The target is the bacterial mRNA interferase RelE/StbE, with this sequence: MPFEILYHPDVKLYDLQNIDKKTREKIKNVIEKRLRVAPQHYGKPLRKTLKGYWKLRVGDYRVVFKISGDEIWILGIIHRKDVY

The starting nanobody, numbered sequentially along its chain, is: EVQLQASGGGLVQAGGSLRLSCAASRSISSNSRMGWYRQAPGKQRELVASILPGGITLYPDSVKGRFAISRDNAENTVYLQMNSLKPEDTAVYYCNTNTNRGEAFWGQGTQVTVSS

Predicted structure:
Amino acid sequence: MPFEILYHPDVKLYDLQNIDKKTREKIKNVIEKRLRVAPQHYGKPLRKTLKGYWKLRVGDYRVVFKISGDEIWILGIIHRKDVY
Amino acid sequence: EVQLQASGGGLVQAGGSLRLSCAASRSISSNSRMGWYRQAPGKQRELVASILPGGITLYPDSVKGRFAISRDNAENTVYLQMNSLKPEDTAVYYCNTNTNRGEAFWGQGTQVTVSS
């Protein structure tokens, strides 16, 4: 069964608004193609000490997500230059 | 209902530092995004720092390297350390939290004034 992809409201309200339309479509397509089927195969753990959080790189962007049962929550879409 | 209480503002000379605190009335989900925003008179509220689930921090270029957001889940508190302050940082600073279910909570503002 594929996972259900759910987006945190701030991803839609803030993160995606700072990304051009063409790149937004690319990122959304990669999320839907890869994470719905095999999130743990394409993602990497975000940090050793932060269990349950994952990252996926799409070009210059990092997609932060959490796997919860049959759901995947997209919690951030961030340009790598903006990550401290 | 979550109530947020922001504090730590004040008057400071350019080049100085302030630490803002934002205390929540109850535990905030680890899935929530938390942030600090500021609003100068006659301007729109703008993001100055955000901390995502998992601890990733975000800053606009105007404050990058000078401001640091941190989160203490045990104390239900978010901090904003502001260093190398400039007169253009003068604004009312607001903290917020936004849950993954779309519930947004905002604190009262705290005034930060930076004099030259």

All the structures and binding effects here are computational predictions, and none comes from an experimental measurement.

The first step makes the mutations R33F/L52E/N100W, and computed binding drops sharply. In the starting binder, Arg33 of CDR1 forms a salt bridge with the target's Asp15, hydrogen-bonds to the backbone of Leu75, and rests against His8 and Asp10. The binder's Leu52, in CDR2, lies against target Ile78, and its Asn100, in CDR3, meets target His8 and Trp73. The variant cannot be placed reliably on the target, and we cannot tell which mutation is responsible. The starting design remains our baseline, the best so far.

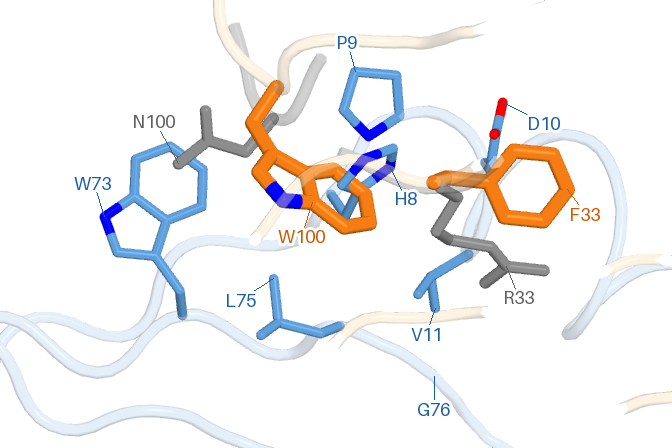
N100W and R33F are laid onto the earlier pose near target His8, Asp10, Trp73 and Leu75, with old side chains in gray, new ones in orange and target residues in blue. Throughout, dashed lines are the polar contacts of just the one model drawn; the text goes by what most predictions agree on, which may be fewer bonds.

Next comes L52Q/L58F/T99V, which ranks far worse than the baseline. The binder's Leu52 and Leu58 both cover target Ile78, while its Thr99 makes a backbone hydrogen bond to target His8. Again no dependable pose emerges. A polar glutamine may suit that greasy spot poorly, but this step does not separate the mutations.

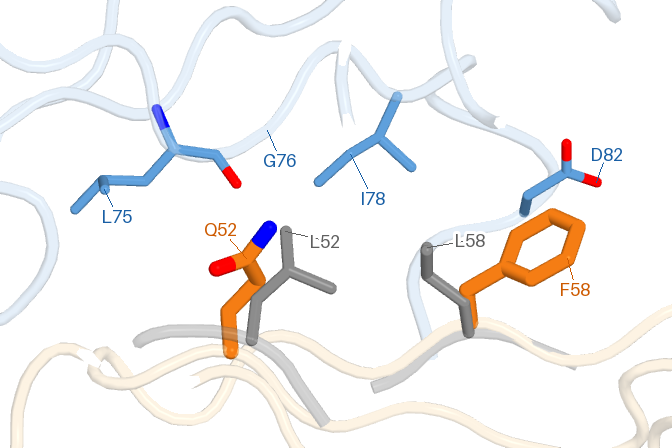
L52Q and L58F are laid onto the earlier pose beside target Leu75, Ile78 and Asp82.

R33W, on its own, is predicted to impair binding severely, and the binder's position on the target becomes uncertain. Tryptophan offers plenty of surface but has no positive charge to pair with target Asp15. We can infer that bulk is no substitute for arginine's polar contacts.

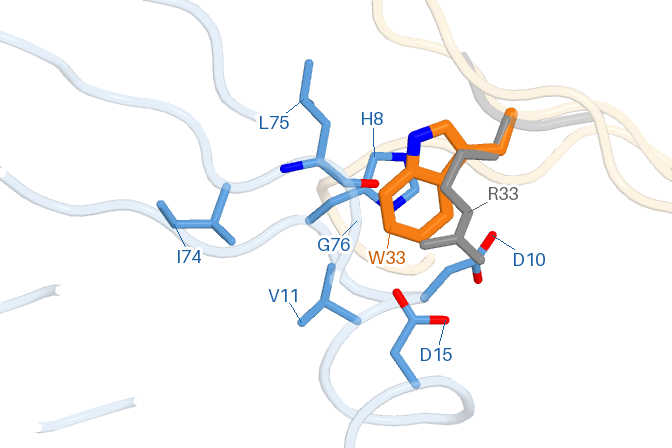
R33W is laid onto the earlier pose among target His8, Asp10, Asp15 and Leu75.

With P53I, in CDR2, computed binding goes up a long way. The binder's proline sits against target Tyr53 and Leu75. Isoleucine keeps the contact with Tyr53 and reaches Leu50, while the binder's Ser32 takes over at Leu75. In exchange, binder Asn31 loses its hydrogen bond to target Tyr53, and binder Leu52 comes away from Ile78. The branched hydrocarbon probably fits this nonpolar patch better, and removing proline may also let the loop adjust. This becomes the baseline.

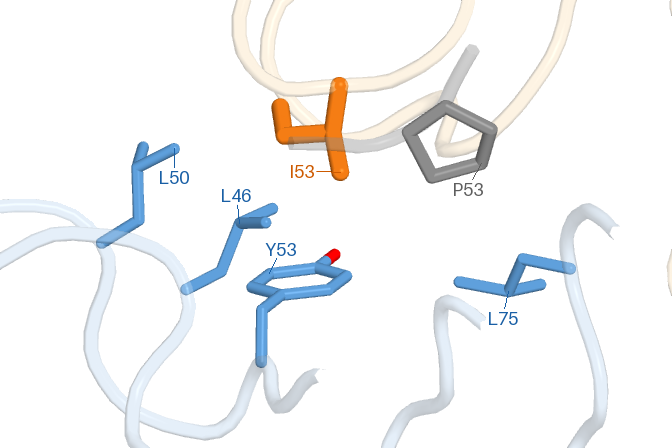
P53I is shown with target Leu46, Leu50, Tyr53 and Leu75.

We then take R33L, and the design ranks far worse, with no convincing placement on the target. Leucine is smaller than tryptophan, so excess size alone is an unlikely explanation at this position. Both lack arginine's charge and its reach as a flexible hydrogen-bond donor.

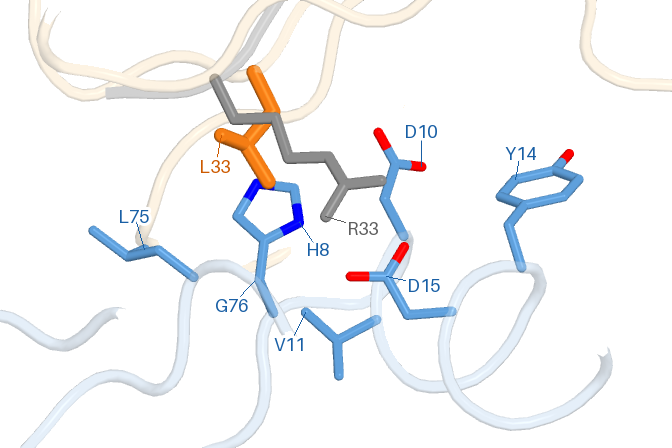
R33L is shown with target His8, Asp10, Asp15 and Leu75.

The following step, I53Y/N100R/R101I, is predicted to impair binding greatly. In the baseline, binder Ile53 covers target Leu50 and Tyr53, binder Asn100 and Arg101 lie against target Trp73, and Arg101 forms a salt bridge with Glu71. The mutations enlarge the side chain at the nonpolar patch and shift a positive charge along CDR3. Either could matter, but the model settles on no trustworthy complex to tell us.

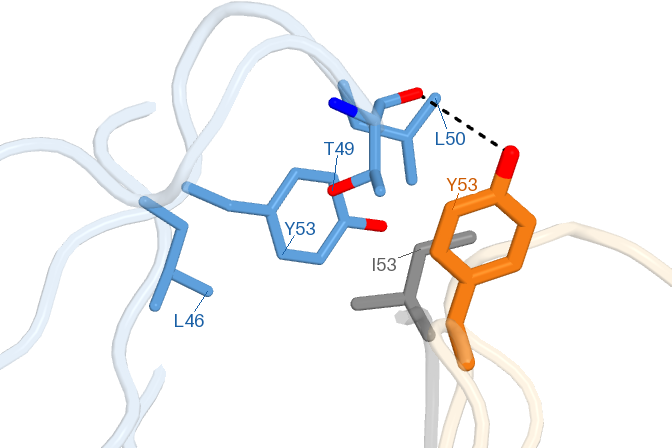
I53Y is shown with target Leu46, Thr49, Leu50 and Tyr53.

T99S removes a methyl group in CDR3, and computed binding goes up. The threonine only grazes target Pro9, and the serine only grazes His8. Nearby, the backbone hydrogen bond to target His8 passes from binder Asn98 to Thr97. The loop may be settling a little differently, though such light contacts do not really explain the gain. We carry Ser99 forward together with Ile53.

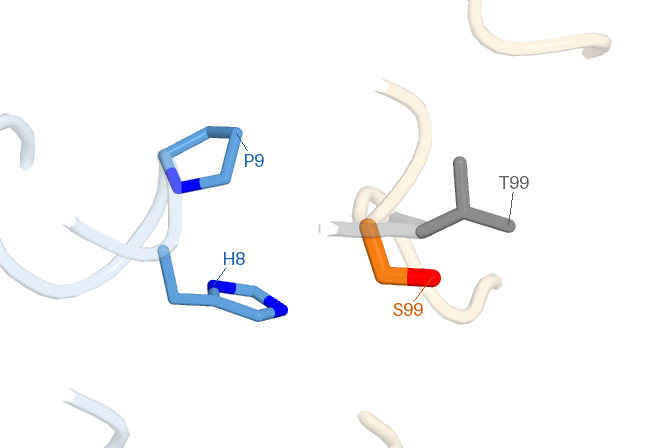
T99S is shown beside target His8 and Pro9.

Now Y59L, in CDR2, which ranks worse. The binder's Tyr59 lies against target Tyr84 in the starting design, but in the current baseline it has no persistent contact with the target, and neither does leucine. The contacts leave this loss unexplained, and we keep the tyrosine.

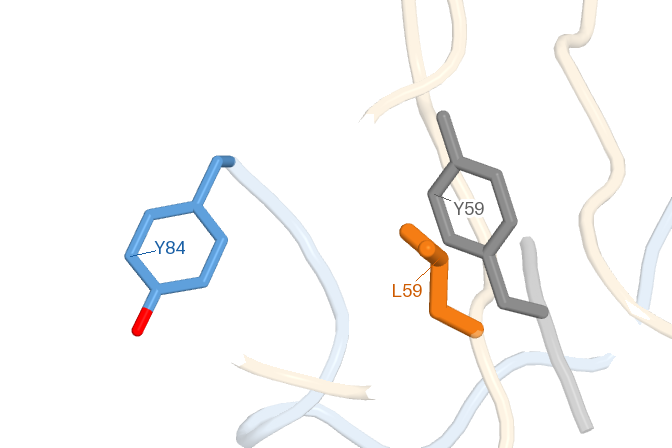
Y59L is shown with target Tyr84.

For S32G, in CDR1, computed binding stays about level. The binder's serine hydrogen-bonds to target Tyr53 and leans on Leu75, and glycine hardly reaches either. However, binder Ser30 gains a backbone hydrogen bond to target Tyr53, and binder Tyr59 gains one to Tyr14. These may compensate, and the serine hydroxyl appears dispensable. The baseline is unchanged.

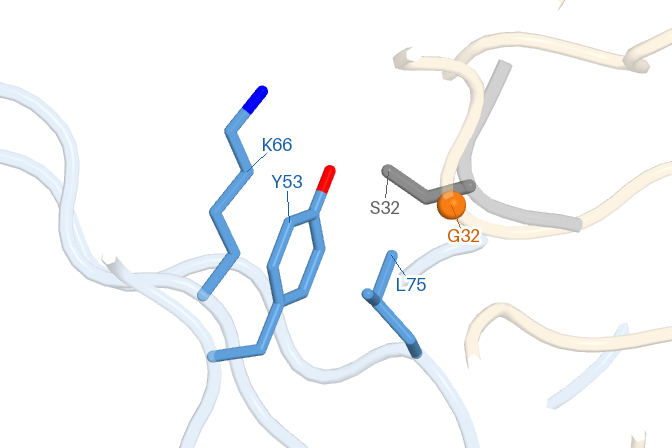
S32G is shown with target Tyr53, Lys66 and Leu75.

R33D is predicted to impair binding heavily, and the pose is no longer well defined. It puts a short, negative side chain where arginine faces the target's Asp10 and Asp15, so repulsion is plausible. Since neutral replacements also fare badly, the likely common cause is the loss of arginine's salt bridge and its hydrogen bond to the target backbone.

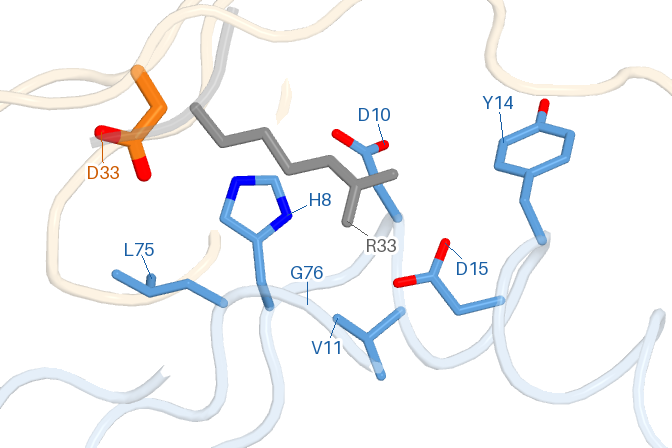
R33D is shown with target His8, Asp10, Asp15 and Leu75.

With L58F/N98R/S99T, computed binding goes down. The binder's Phe58 keeps leucine's contact with target Ile78 and adds Asp15. Arg98 replaces a hydrogen bond to target Asp10 with a salt bridge and lies against His8 and Pro9. Yet the restored Thr99 only skims those last two residues, and binder Thr97 loses its backbone bond to His8. Undoing T99S may contribute, although nothing is isolated here. Notice that a design can gain contacts, even a salt bridge, and still rank worse.

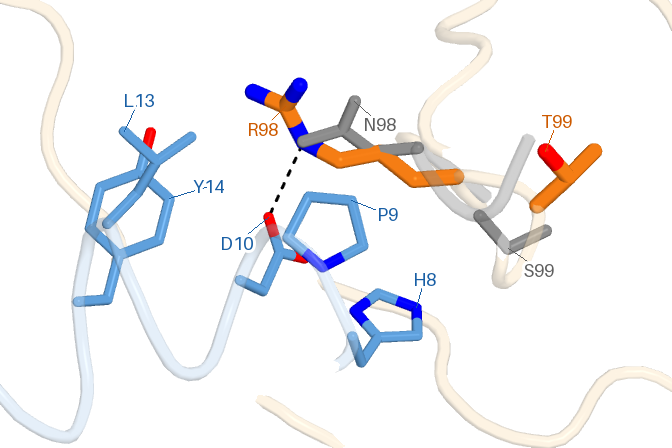
N98R and S99T are shown with target His8, Pro9, Asp10 and Tyr14.

Next, T57I in CDR2 ranks far worse. The binder's threonine just brushes target Asp82, and isoleucine brushes Asp82 and Tyr84. So small a change in contacts does not account for so large a drop. Perhaps the small polar side chain suits this edge of the interface, or helps shape the loop.

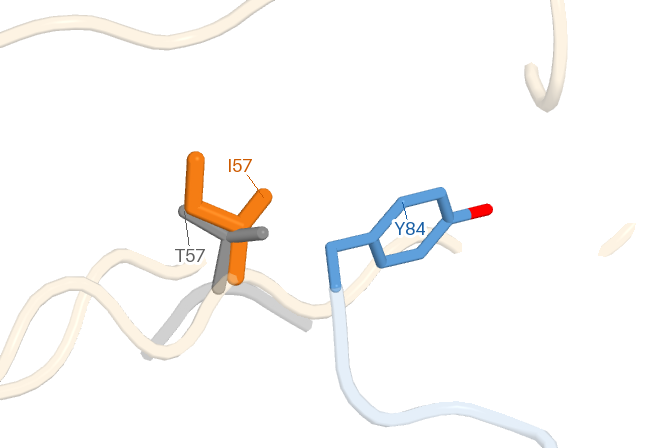
T57I is shown near target Tyr84.

I53P restores the original proline, and computed binding falls steeply. The residue gives up target Leu50 and returns to Tyr53 and Leu75. Binder Leu52 regains Ile78, but Ser32 loses its contacts with target Tyr53 and Leu75, and Thr97 loses its bond to His8. This largely mirrors the forward mutation, which supports the value of Ile53 now that Ser99 is present too.

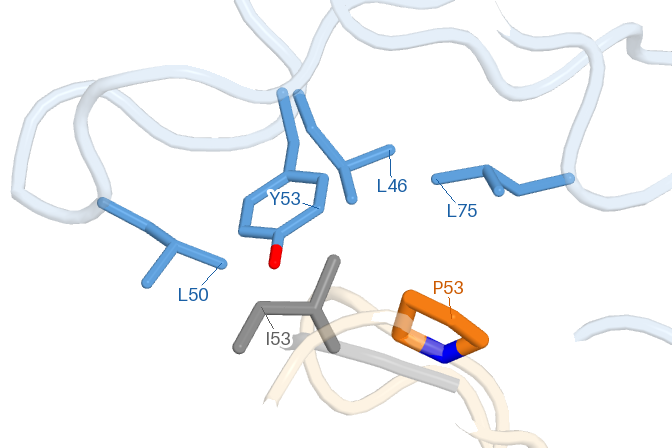
I53P is shown with target Leu46, Leu50, Tyr53 and Leu75.

One position along, G54F is predicted to impair binding by a wide margin. The binder's glycine makes a backbone hydrogen bond to target Arg47. Phenylalanine loses that bond and spreads across target Leu46, Arg47, Leu50 and Tyr53, while binder Ile53 loses touch with Leu50. The ring seems to compete with its neighbor for the same surface.

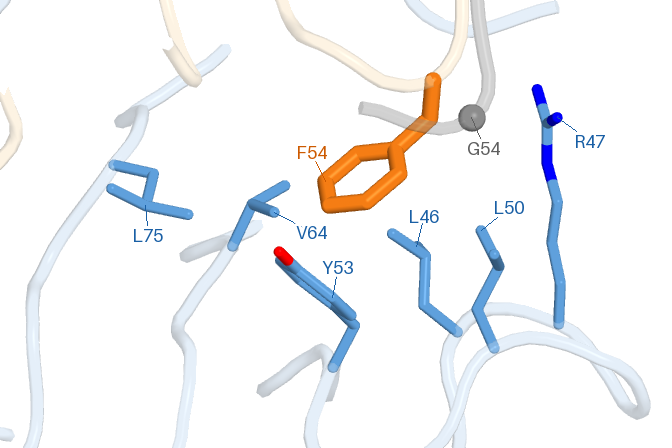
G54F is shown with target Leu46, Arg47, Leu50 and Tyr53.

G54Y follows, and it ranks far below the baseline. Tyrosine lies over target Leu46, Leu50 and Tyr53. Again the bond to Arg47 goes and binder Ile53 parts from Leu50, and this time binder Thr97 also loses its bond to His8. The two aromatic mutations suggest that the loop needs glycine's small size or backbone freedom here.

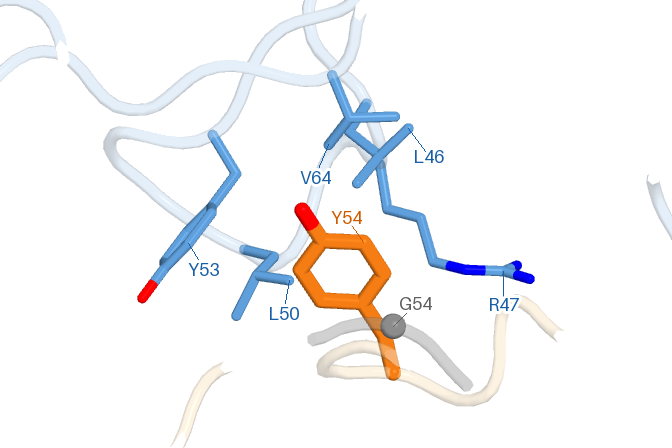
G54Y is shown with target Leu46, Arg47, Leu50 and Tyr53.

L58T leaves computed binding essentially where it is. Threonine, like leucine, rests on target Ile78, and its methyl group presumably supplies enough nonpolar surface. The position tolerates a smaller side chain, but with nothing gained, Leu58 stays in the baseline.

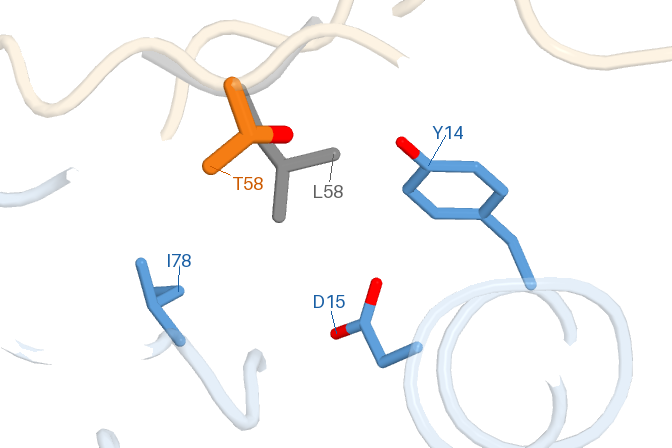
L58T is shown with target Tyr14, Asp15 and Ile78.

With T57M, computed binding goes down. Where the binder's threonine lightly meets target Asp82, methionine lightly meets Asp82 and Tyr84, and binder Thr97 loses its backbone bond to His8. The penalty is milder than with isoleucine. Both replacements are larger and lack the hydroxyl, but the contacts do not show why threonine is preferred.

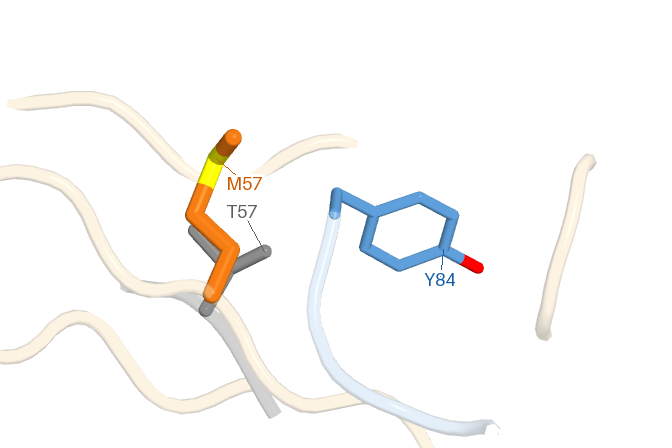
T57M is shown near target Tyr84.

Then S32A/N98S/N100Y is predicted to improve binding. In the baseline, binder Asn100 scarcely reaches target Pro9. Tyrosine lies against Lys66, Ser68, Trp73 and Leu75 on the target's strands and hydrogen-bonds to Ser68, using both its ring and its hydroxyl. Binder Ala32 keeps the contact with Leu75 but gives up serine's bond to target Tyr53. Ser98 hydrogen-bonds to target His8, whereas asparagine bonds to Asp10.

Elsewhere on the binder, Arg33 leaves target His8 and gains a salt bridge with Asp10, Leu58 reaches Asp15, and Thr97 loses its bond to His8, so that bond is evidently not essential. Tyr100 is a tempting explanation for the gain, but the credit belongs to the three mutations together, and all are kept.

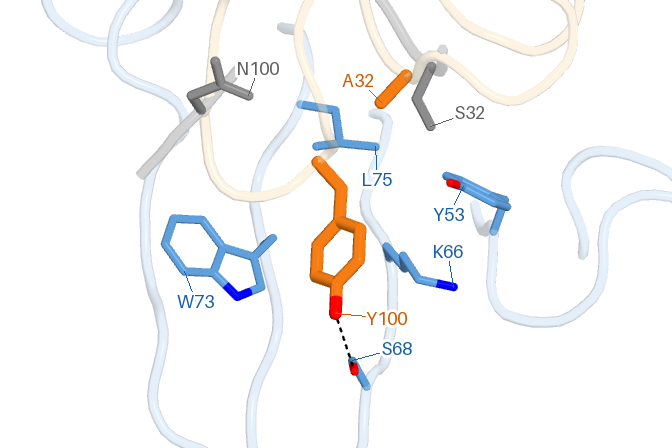
N100Y and S32A are shown with target Tyr53, Lys66, Ser68, Trp73 and Leu75, with the old binder laid onto the new pose.

That gives us the best design overall, carrying S32A/P53I/N98S/T99S/N100Y. It ranks far better than the start, and its interface is modelled with confidence. Its sequence is: EVQLQASGGGLVQAGGSLRLSCAASRSISSNARMGWYRQAPGKQRELVASILIGGITLYPDSVKGRFAISRDNAENTVYLQMNSLKPEDTAVYYCNTSSYRGEAFWGQGTQVTVSS

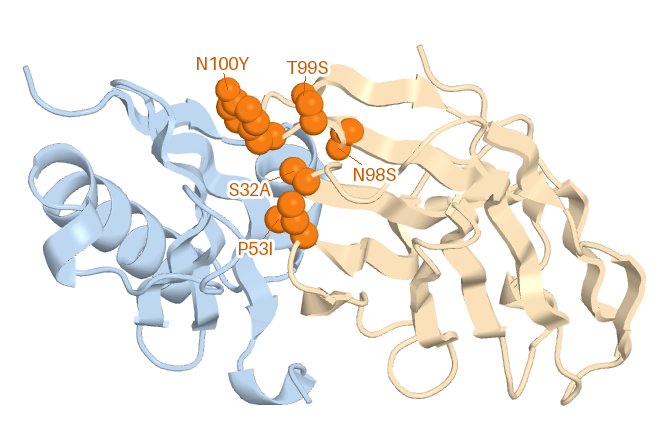
The whole final complex shows the target in pale blue, the binder in pale orange, and the side chains that differ from the start as orange spheres.

So what does this target want from a binder? The predictions favor, above all, arginine at binder position 33, pairing with target Asp10 and Asp15 and bonding to the backbone of Leu75. In CDR2 they favor a branched hydrophobic side chain, Ile53, against target Leu50 and Tyr53, with glycine next door at 54. Binder Ile56 and Leu58 cover target Ile78, although threonine also serves at 58, and binder Leu52 meets target Val64. A small residue suffices at binder position 32, beside target Leu75.

In CDR3 the predictions favor serine at 99 and, as a set with Ala32, Ser98 bonding to target His8 and Tyr100 lying by Trp73 and bonding to Ser68. Binder Arg101 supplies a positive charge for target Glu71. The framework also takes part, though no step varies it: binder Tyr37 meets target Asp10 and Tyr14, binder Leu47 also meets Tyr14, and binder Lys64 pairs with target Asp82.

On the binder, the predictions argue against hydrophobic or acidic replacements for Arg33, proline at 53, aromatic rings at 54, larger nonpolar side chains at 57, and leucine in place of Tyr59. They favor added surface only where it fits without displacing the neighbors' useful contacts.